Mutations in a nanobody against a CoA-binding domain protein

The target is the CoA-binding domain protein from Eubacteriales, and the binder is a nanobody (VHH), with residues numbered sequentially along each chain as shown.

Target sequence: MAISMKNFFTDNQVAFIGFSSNPNSFSRKVYNDFVKAGIKVYPVNSKKFSEDGLEIYTDIGQLPQVPECVYILLNKENTKKAVERLKGKGIKKILFHSADTVDESTLNECKKMGIEAVVACPRMFLSNGLIHRLHGFIAGVKR

Starting nanobody sequence: QVQLVESGGGLVQPGRSLRLSCAASGYTISYYPVAWYRQAPGKQRELVASIFFTGSTEYADSVKGRFTISRDNGKNTVYLQMNSLKPEDTAVYYCNVGGNAYWGQGTQVTVSS

Here is the predicted structure of the unmutated complex.
């Protein structure tokens, strides 16, 4: 049995902490990838803004249901703060984008909380095909 | 600073086996997926095998049944067991952690009579 990131998002939903107000941002490309994969996304940005067709939350505590899985796309300092605020909320799994967005102390804190922490670019895992996954591992080649 | 060191390559006859190692420093590899790639002269780099943080594995069709990727989290190391080697497996083999742009020097595998 091959395990994809669909299997990582077992309740087929994710809270996206670090959802950008800029529609041209990399954050929005990742959001679109979640949507194309059929995953329900709860966008979270600490700064309130409005956009047609999106329900955007300023804190994970505002969600109608807190998903088991969270994706965090923030700098290291803000990632640490976000993880601290997830304590005791029933979060099972956190995906961090890369080693540039999370430090080892934060990863170890997740482990102490009983949270499965994984560091990987979501694009490597959200495609429905082997070819997309192969491209996600190719270093130095931009798509 | 993250470093990846590949080893275990060499010159072998067809049908023989080699075991490649990828030792990581600066990473706890259990948090990351890891992949082996290879590049033959004049060809594009291709994915050979990947192992996800859950232990799930994937293989290129050309190596299925012959190659096995594995991880030893206690040694912070990933392995590629290569059995039934063919001349077509001749390449420089690289490991990659988490899809980073970093590529080490790799380890040369040459399968020749």
């Amino acid at each position: 049995m091959a395990i994809s990131m669909k299997n990582f998002f077992t309740d087929n939903q994710v809270a996206f902490i670090g959802f950008s107000s800029n529609p041209n941002s990399f954050s929005r490309k990742v959001y679109n990838d979640f949507v194309k994969a059929g995953i329900k996304v709860y966008p979270v940005n600490s700064k309130k803004f409005s956009e047609d067709g999106l329900e955007i939350y300023t804190d994970i505590g505002q969600l109608p249901q807190v998903p088991e899985c969270v994706y965090i796309l923030l700098n290291k300092e803000n990632t640490k703060k976000a993880v601290e605020r997830l304590k005791g909320k029933g979060i099972k799994k956190i995906l961090f984008h890369s080693a540039d967005t999370v430090d080892e102390s934060t990863l170890n804190e997740c482990k102490k909380m009983g949270i499965e922490a994984v560091v990987a670019c979501p694009r490597m895992f959200l495609s429905n095909g082997l070819i997309h996954r192969l491209h996600g591992f190719i270093a130095g080649v931009k798509r | 600073q993250v470093q990846l060191v590949e080893s275990g390559g060499g010159l072998v006859q067809p049908g023989r086996s080699l075991r490649l190692s990828c030792a990581a420093s600066g990473y706890t590899i259990s948090y990351y997926p890891v992949a082996w790639y290879r590049q033959a002269p004049g060809k594009q780099r291709e994915l050979v095998a990947s192992i996800f943080f859950t232990g799930s594995t994937e293989y290129a069709d050309s190596v299925k049944g012959r190659f096995t990727i594995s991880r030893d989290n206690g040694k912070n190391t990933v392995y590629l067991q290569m059995n039934s080697l063919k001349p077509e497996d001749t390449a420089v083999y690289y490991c990659n952690v988490g899809g980073n742009a970093y590529w080490g020097q790799g380890t040369q595998v040459t399968v020749s009579s």

Everything below, structures and outcomes alike, was computed by a model that judges the interface, and nothing was measured in the laboratory.

The first variant carried A35K, and it was predicted to be strongly harmful. Ala35 sits in the first CDR loop of the nanobody, where its small side chain lay against Phe137, in a helix of the target. With lysine there, the model could no longer place the nanobody with confidence, so there are no new contacts to compare. A likely reason is that a long, charged side chain is a poor replacement for a small, nonpolar one beside an aromatic ring. The incumbent remained the starting design.

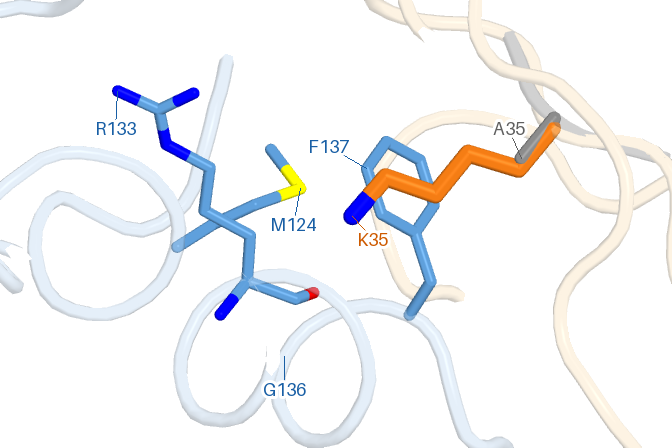
A35K, with the lysine laid onto the earlier pose near the target's Met124, Arg133, Gly136 and Phe137; the old side chain is gray, the new one orange and the target's residues blue. Throughout, dashed lines are the polar contacts of just the one model drawn; the text counts only contacts that most of the models share.

The next variant combined Y31F in the first CDR loop with Y102R in the third. It outperformed the incumbent in silico, and both mutations were carried forward. Tyr31 had rested against the target's Leu107 and Ala117, formed a hydrogen bond to Asn108, and paired backbone to backbone with Val119. Phe31 kept all of this except the bond to Asn108. Tyr102 had no steady partner on the target, whereas Arg102 came lightly into contact with Asp100. Opposite charges may favor that new contact, but the two mutations were tried together, so the gain cannot be assigned to either one.

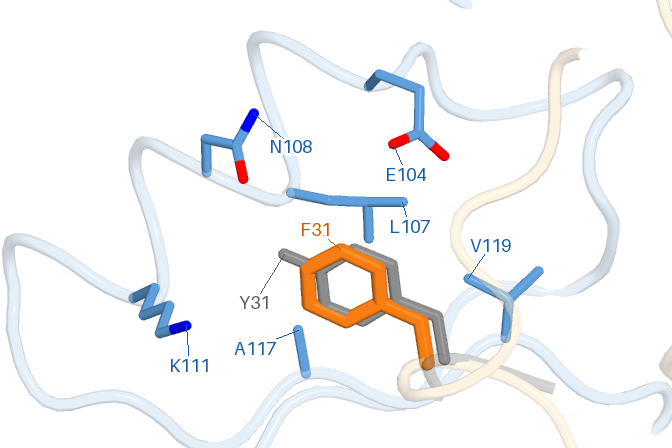
Y31F, shown with the target's Glu104, Leu107, Asn108, Lys111, Ala117 and Val119.

Y32K came next, and this variant ranked far lower than the incumbent. Tyr32, also in the first CDR loop, had its ring against two nonpolar target residues, Ala99 in a loop and Val119 in a strand. Once lysine replaced it, the modelled complex lost its confident arrangement. The probable cause is that a charged side chain gains little from such nonpolar neighbors and gives up the aromatic contact. Tyr32 was kept.

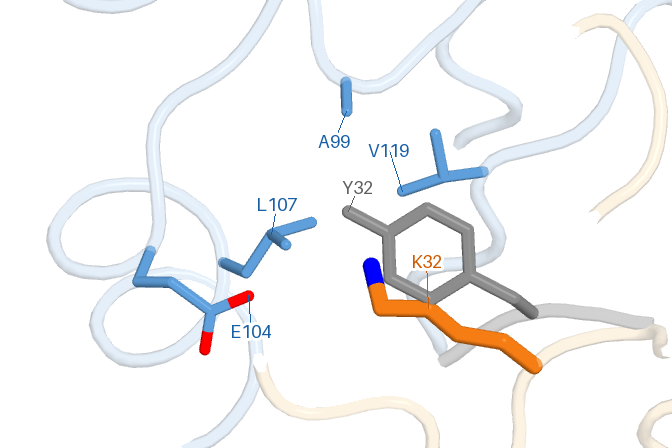
Y32K, with the lysine laid onto the earlier pose near the target's Ala99, Glu104, Leu107 and Val119.

In the variant with G98W, the third CDR loop exchanged its smallest residue for its largest possible one. It was expected to be a stronger binder than the incumbent, so Trp98 was carried forward. Gly98 had made only slight contact with the target's Val119 and Met124. Trp98 lay firmly against Ile3, Met124 and Phe125, and the nanobody shifted in its modelled position. The broad, nonpolar side chain plausibly helped by covering nonpolar target surface that glycine could not reach.

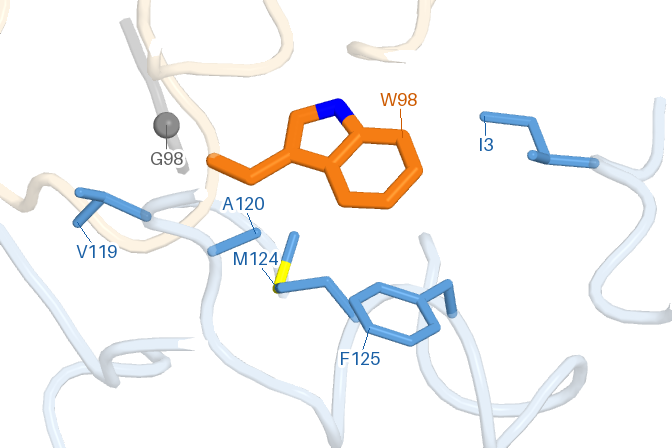
G98W, shown with the target's Ile3, Val119, Ala120, Met124 and Phe125.

Y27K and Y32P were then tried together, and the pair was predicted to be strongly harmful. Tyr27, near the start of the first CDR loop, had only a glancing contact with the target's Glu104, while Tyr32 still rested against Ala99 and Val119. No confident placement survived the double change. Proline lacks the aromatic ring that Tyr32 had offered those two residues, which may have contributed, but this variant cannot show how much of the harm came from each mutation. Neither was kept.

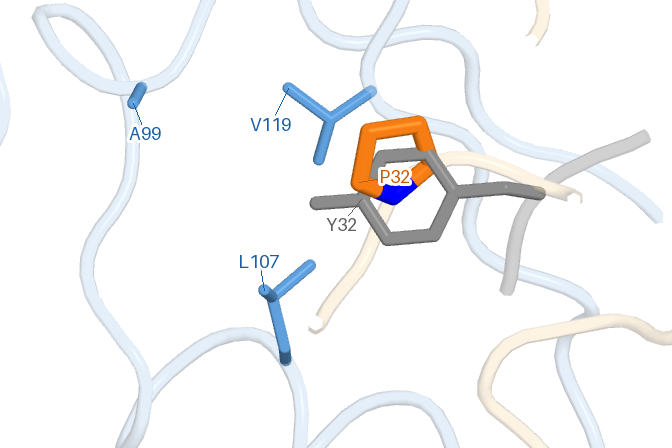
Y32P, shown with the target's Ala99, Leu107 and Val119.

T28A tested a single position in the first CDR loop, and it underperformed badly in silico. Thr28 had held Glu104, in a target helix, with hydrogen bonds from both its backbone and its side chain. Alanine has no hydroxyl group and so cannot make the side-chain bond. Losing that polar link to a charged residue is a reasonable explanation for the result, though the model gave no confident pose in which to see what became of the backbone bond. Thr28 stayed.

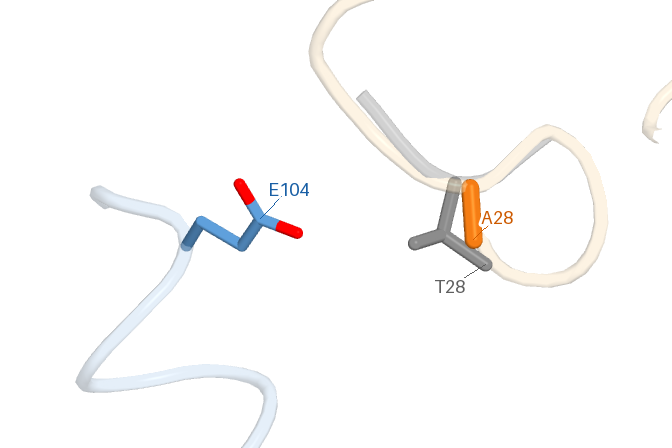
T28A, shown with the target's Glu104.

With Y27L, the predictions showed essentially no change: the mutation looked harmless, but it offered no gain and was not carried forward. Leu27 grazed Glu104 much as Tyr27 had. Since the original contact was slight, it is understandable that exchanging one uncharged side chain for another mattered little here.

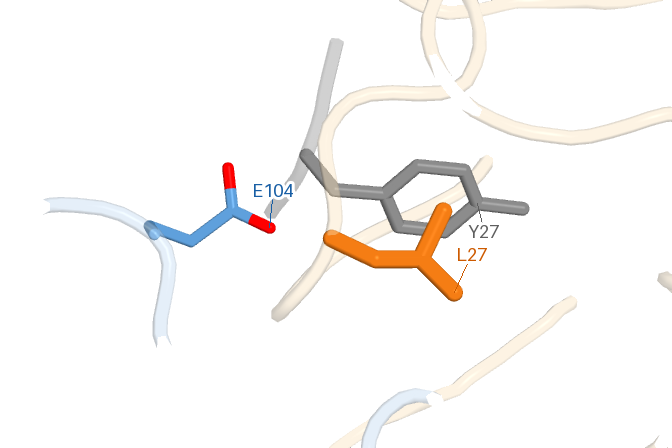
Y27L, shown with the target's Glu104.

The variant with Y27D changed the same position, and it ranked far below the incumbent. The slight contact between Tyr27 and Glu104 gave way to a model without a trustworthy pose. Aspartate and glutamate are both negatively charged, so repulsion between them is the likely problem. That reading also fits the neutral result with leucine, which brings no charge. Tyr27 was retained.

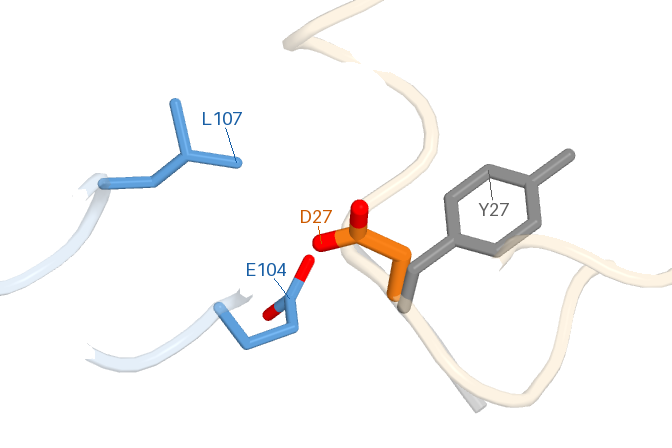
Y27D, with the aspartate laid onto the earlier pose near the target's Glu104 and Leu107.

G99S, in the third CDR loop, outperformed the incumbent in silico and was carried forward. Gly99 had lightly touched the target's Met124, Phe137 and Ile138; Ser99 made similarly light contact with Cys121 and Met124. More changed at other nanobody positions. The side chain of Tyr37 gained a hydrogen bond to the backbone of Arg133, Phe53 settled against Met5, and Trp103 settled against Gly136. The improvement may therefore owe more to these surrounding contacts than to anything serine did directly.

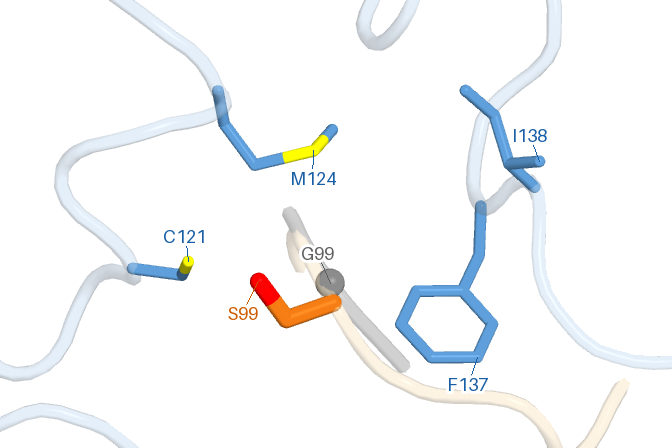
G99S, shown with the target's Cys121, Met124, Phe137 and Ile138.

W98G put glycine back at position 98, now beside Ser99, and this variant was expected to be a weaker binder than the incumbent. Trp98 had been lying against the target's Ile3, Met124, Phe125 and Arg133, while Gly98 only brushed Gly136 and Phe137. The pose moved. Pro33 gained contact with Phe137, but Tyr27 lost its contact with Ala99, and Tyr37 lost both its hydrogen bond to the backbone of Arg133 and its contact with Gly136. The simplest inference is that, in this setting, the small glycine left nonpolar target surface uncovered. Trp98 stayed in the incumbent.

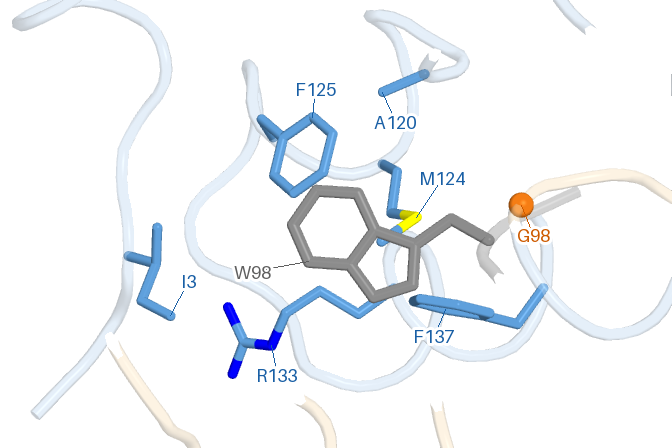
W98G, shown with the target's Ile3, Ala120, Met124, Phe125, Arg133 and Phe137.

Three mutations, T28N, W98V and S99L, made up the next variant, which was predicted to be strongly harmful. Before the change, Thr28 bonded to Glu104 through backbone and side chain, Trp98 covered Ile3, Met124, Phe125 and Arg133, and Ser99 lightly touched Cys121 and Met124. Afterwards the model had no confident pose. Valine is much smaller than tryptophan and could not be expected to cover the same area, but any of the three mutations, or their combination, might be responsible. None was kept.

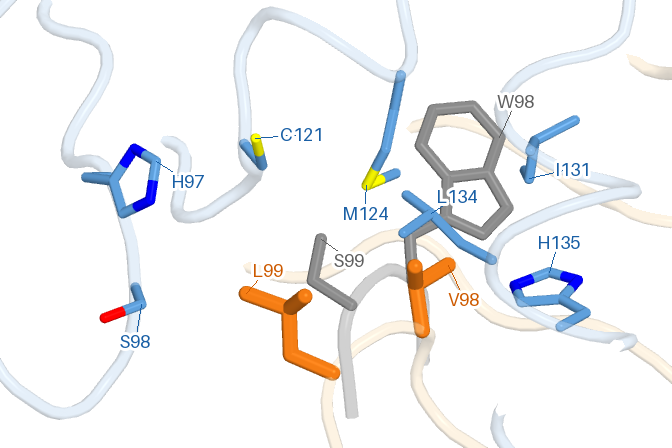
W98V and S99L, shown with the target's His97, Ser98, Cys121, Met124, Ile131, Leu134 and His135.

P33L, W98G and N100S were introduced together, the first in the first CDR loop and the others in the third. This variant ranked far higher than the incumbent, and all three were carried forward. Pro33 had rested against Ala120; Leu33 touched both Ala120 and Met124 and paired backbone to backbone with Val119. Gly98 gave up the broad contacts of Trp98 but formed a backbone pairing with Ala99. Asn100 had no steady partner, whereas Ser100 made a hydrogen bond to Asp100.

The pose shifted too. Tyr32 gained a hydrogen bond to Glu104 and contact with Leu107, and Ser99 settled against Cys121. In exchange, Tyr37 lost its links to Arg133 and Gly136, and Leu47 lost contact with Leu134. W98G had looked harmful by itself, so its value seems to depend on its company. The most that can be inferred is that the new set of contacts suited the target better as a whole; the share due to each mutation is unknown.

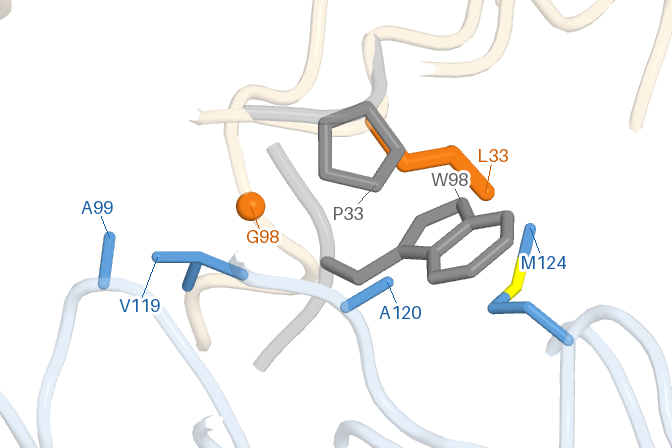
P33L and W98G, with the old binder laid onto the new pose, near the target's Ala99, Val119, Ala120 and Met124.

G26Y and F53N were paired next, in the first and second CDR loops, and the variant ranked far lower. Gly26 had lightly touched Glu104, but Tyr26 found no steady contact. Phe53 had lain against Met5 and Val118; Asn53 kept only Val118. The nanobody shifted, and Tyr32 lost its hydrogen bond to Glu104 and its contact with Leu107. Leu33 exchanged Met124 for Ile3, Leu47 also reached Ile3, and Phe52 reached Asn7, but these gains did not compensate. A polar asparagine is probably a poor match for nonpolar Met5 and Val118, although the part played by G26Y cannot be separated. Both were dropped.

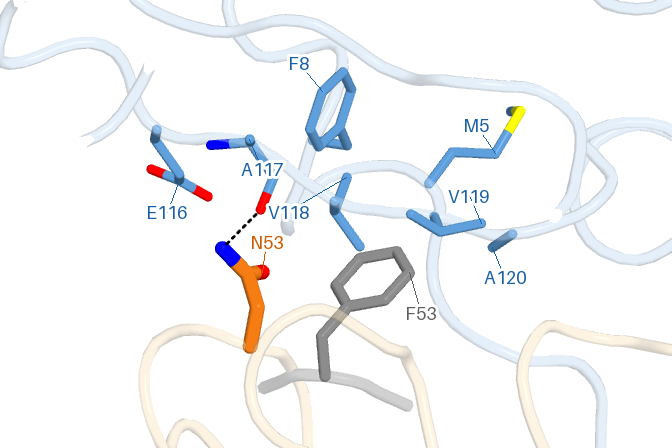
F53N, shown with the target's Met5, Phe8, Glu116, Ala117, Val118, Val119 and Ala120.

S100K placed a positive charge in the third CDR loop, close to the target's Asp100, and it was predicted to be strongly harmful. Ser100 had reached Asp100 with a side-chain hydrogen bond. Lys100 bonded to it through the backbone instead, while its side chain lay against Phe137 and Ala139. Ser99 gained a hydrogen bond to Asp100 but lost both its bond to the backbone of Cys121 and its contact with that residue, and Gly98 lost its backbone pairing with Ala99. Opposite charge was evidently not enough; the larger side chain probably disturbed a compact loop. Ser100 remained.

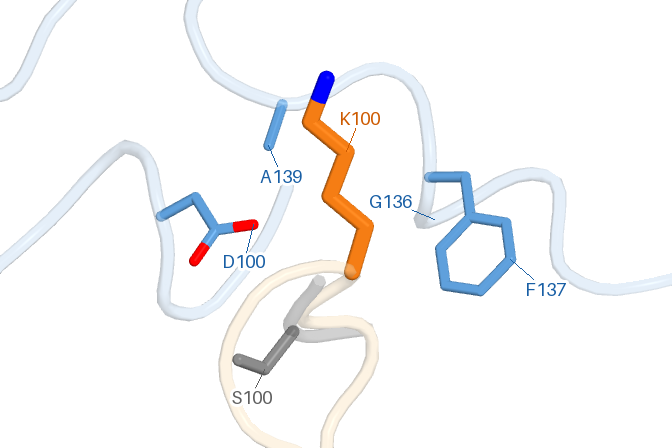
S100K, with the old binder laid onto the new pose, near the target's Asp100, Gly136, Phe137 and Ala139.

F53L was then tested alone in the second CDR loop, and it was expected to be a weaker binder, by a plain but not extreme margin. Phe53 had touched Met5 and Val118, while Leu53 held on to Val118 only. Leucine is nonpolar but smaller than phenylalanine and has no aromatic ring, which may be why the contact with Met5 was lost. Phe53 was kept.

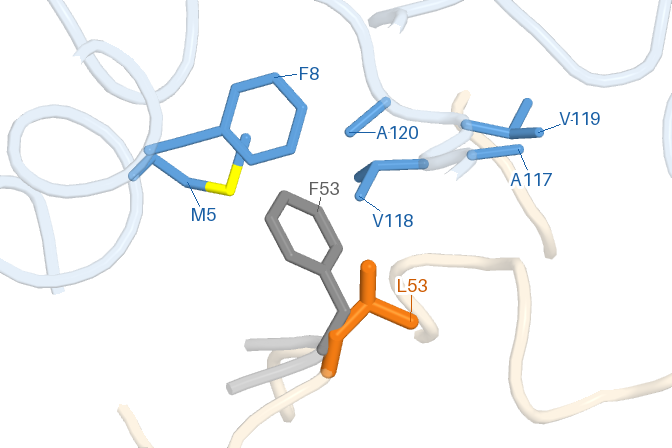
F53L, shown with the target's Met5, Phe8, Ala117, Val118, Val119 and Ala120.

The variant joining F52G and S100P, in the second and third CDR loops, underperformed by a wide margin in silico. Phe52 had covered Ser4, Met5 and Phe125, and Gly52 had no steady contact at all. Pro100 lost the hydrogen bond to Asp100 and merely skimmed Ala139. The pose shifted, and Gly98 and Ser99 lost their bonds to Ala99 and Cys121, as they had with S100K. Glycine has no side chain to replace the phenylalanine, and proline has no hydroxyl to replace that of serine, so both changes could plausibly have hurt. Their separate effects remain unresolved, and neither was adopted.

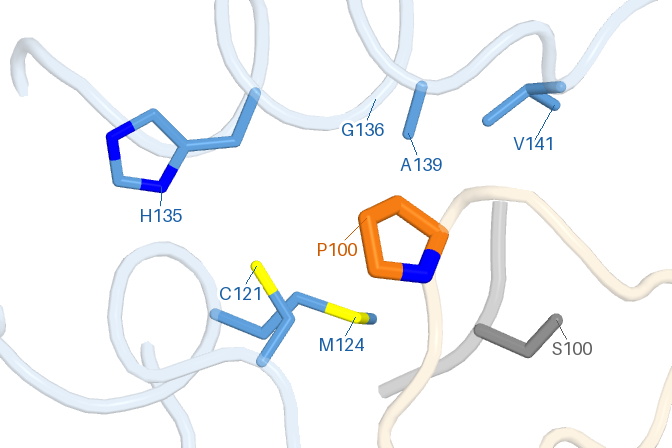
S100P, with the old binder laid onto the new pose, near the target's Cys121, Met124, His135, Gly136, Ala139 and Val141.

S56R, in the second CDR loop, was predicted to be harmful, again plainly rather than drastically. Ser56 had rested against the target's Ser4, and Arg56 did the same. The listed contacts therefore do not explain the drop, and the incumbent kept its serine.

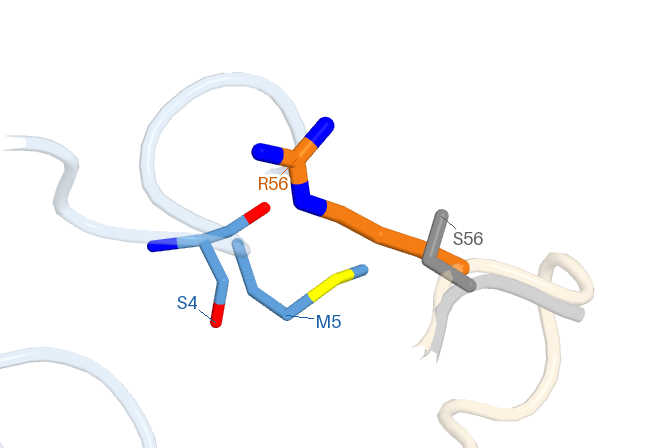
S56R, shown with the target's Ser4 and Met5.

T28S, F31L and F53Y were combined in the following variant, which ranked far lower than the incumbent. Ser28 lost both hydrogen bonds to Glu104, even though serine, like threonine, carries a hydroxyl. Leu31 kept Leu107 and the backbone pairing with Val119 but lost Ala117. Tyr53 exchanged Met5 for Phe8, stayed against Val118, and added a hydrogen bond to Glu116. Elsewhere, Tyr32 lost its hydrogen bond to Glu104. Weaker attachment to Glu104 is a plausible cause, but the three mutations cannot be disentangled. All were rejected.

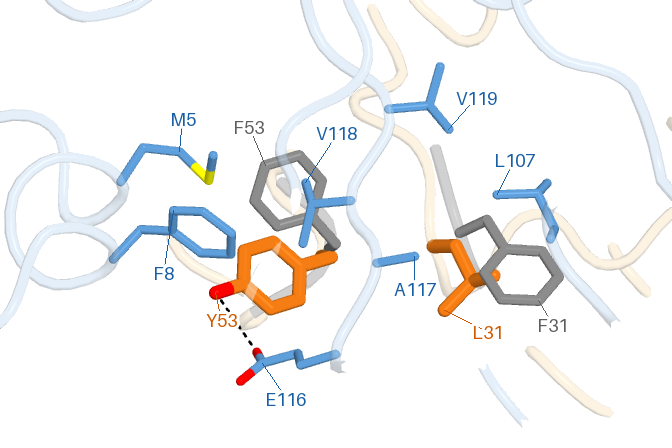
F31L and F53Y, shown with the target's Met5, Phe8, Leu107, Glu116, Ala117, Val118 and Val119.

The best design overall was thus the variant that introduced P33L, W98G and N100S. It differs from the starting nanobody by Y31F, P33L, G99S, N100S and Y102R, and was predicted to be a far stronger binder.

Best nanobody sequence: QVQLVESGGGLVQPGRSLRLSCAASGYTISFYLVAWYRQAPGKQRELVASIFFTGSTEYADSVKGRFTISRDNGKNTVYLQMNSLKPEDTAVYYCNVGSSARWGQGTQVTVSS

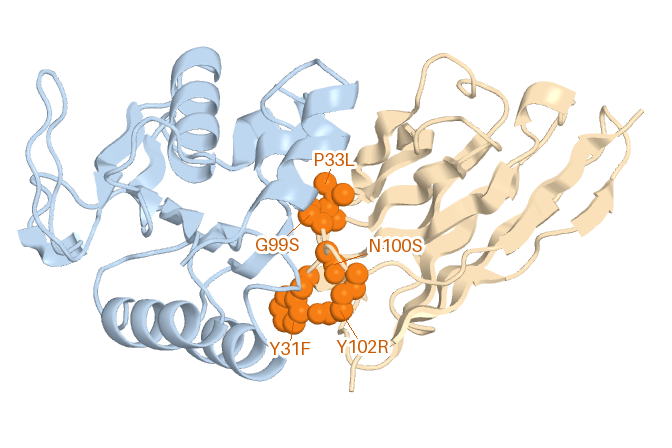
The whole complex, with the target in pale blue, the binder in pale orange, and the side chains that differ from the start as orange spheres.

Taken together, the predictions favor a nanobody that meets two kinds of surface on this target. The first is polar and negatively charged. Thr28 is favored for its two hydrogen bonds to Glu104: alanine alone was strongly harmful, and asparagine and serine appeared only in failed combinations. Tyr32 adds another bond to Glu104 and also covers Ala99, Leu107 and Val119; lysine failed there, and proline failed alongside another mutation. Position 27 tolerates an uncharged side chain, but aspartate should be avoided. Near Asp100, the best model has a hydrogen bond from Ser100 and a salt bridge from Arg102, though Arg102 also sits near the like-charged Lys76 and was never tested alone.

The second surface is nonpolar. The predictions favor phenylalanine at 53 over leucine, and Phe52 covers Ser4, Met5 and Phe125, although its removal was tested only beside S100P. Phe31 and Leu33 fit nonpolar neighbors in the best model, without separate proof of their value. Position 35 favors a small residue over lysine, and position 56 favors serine over arginine for reasons the contacts do not reveal.

The third CDR loop calls for the most caution. Tryptophan at 98 was favored in earlier versions, yet the best design has glycine there, together with Leu33 and Ser100. Small Ser99 and Ser100 accompany it, and lysine at 100 was strongly harmful. The predictions therefore favor keeping this loop compact and judging each mutation in the design that will carry it.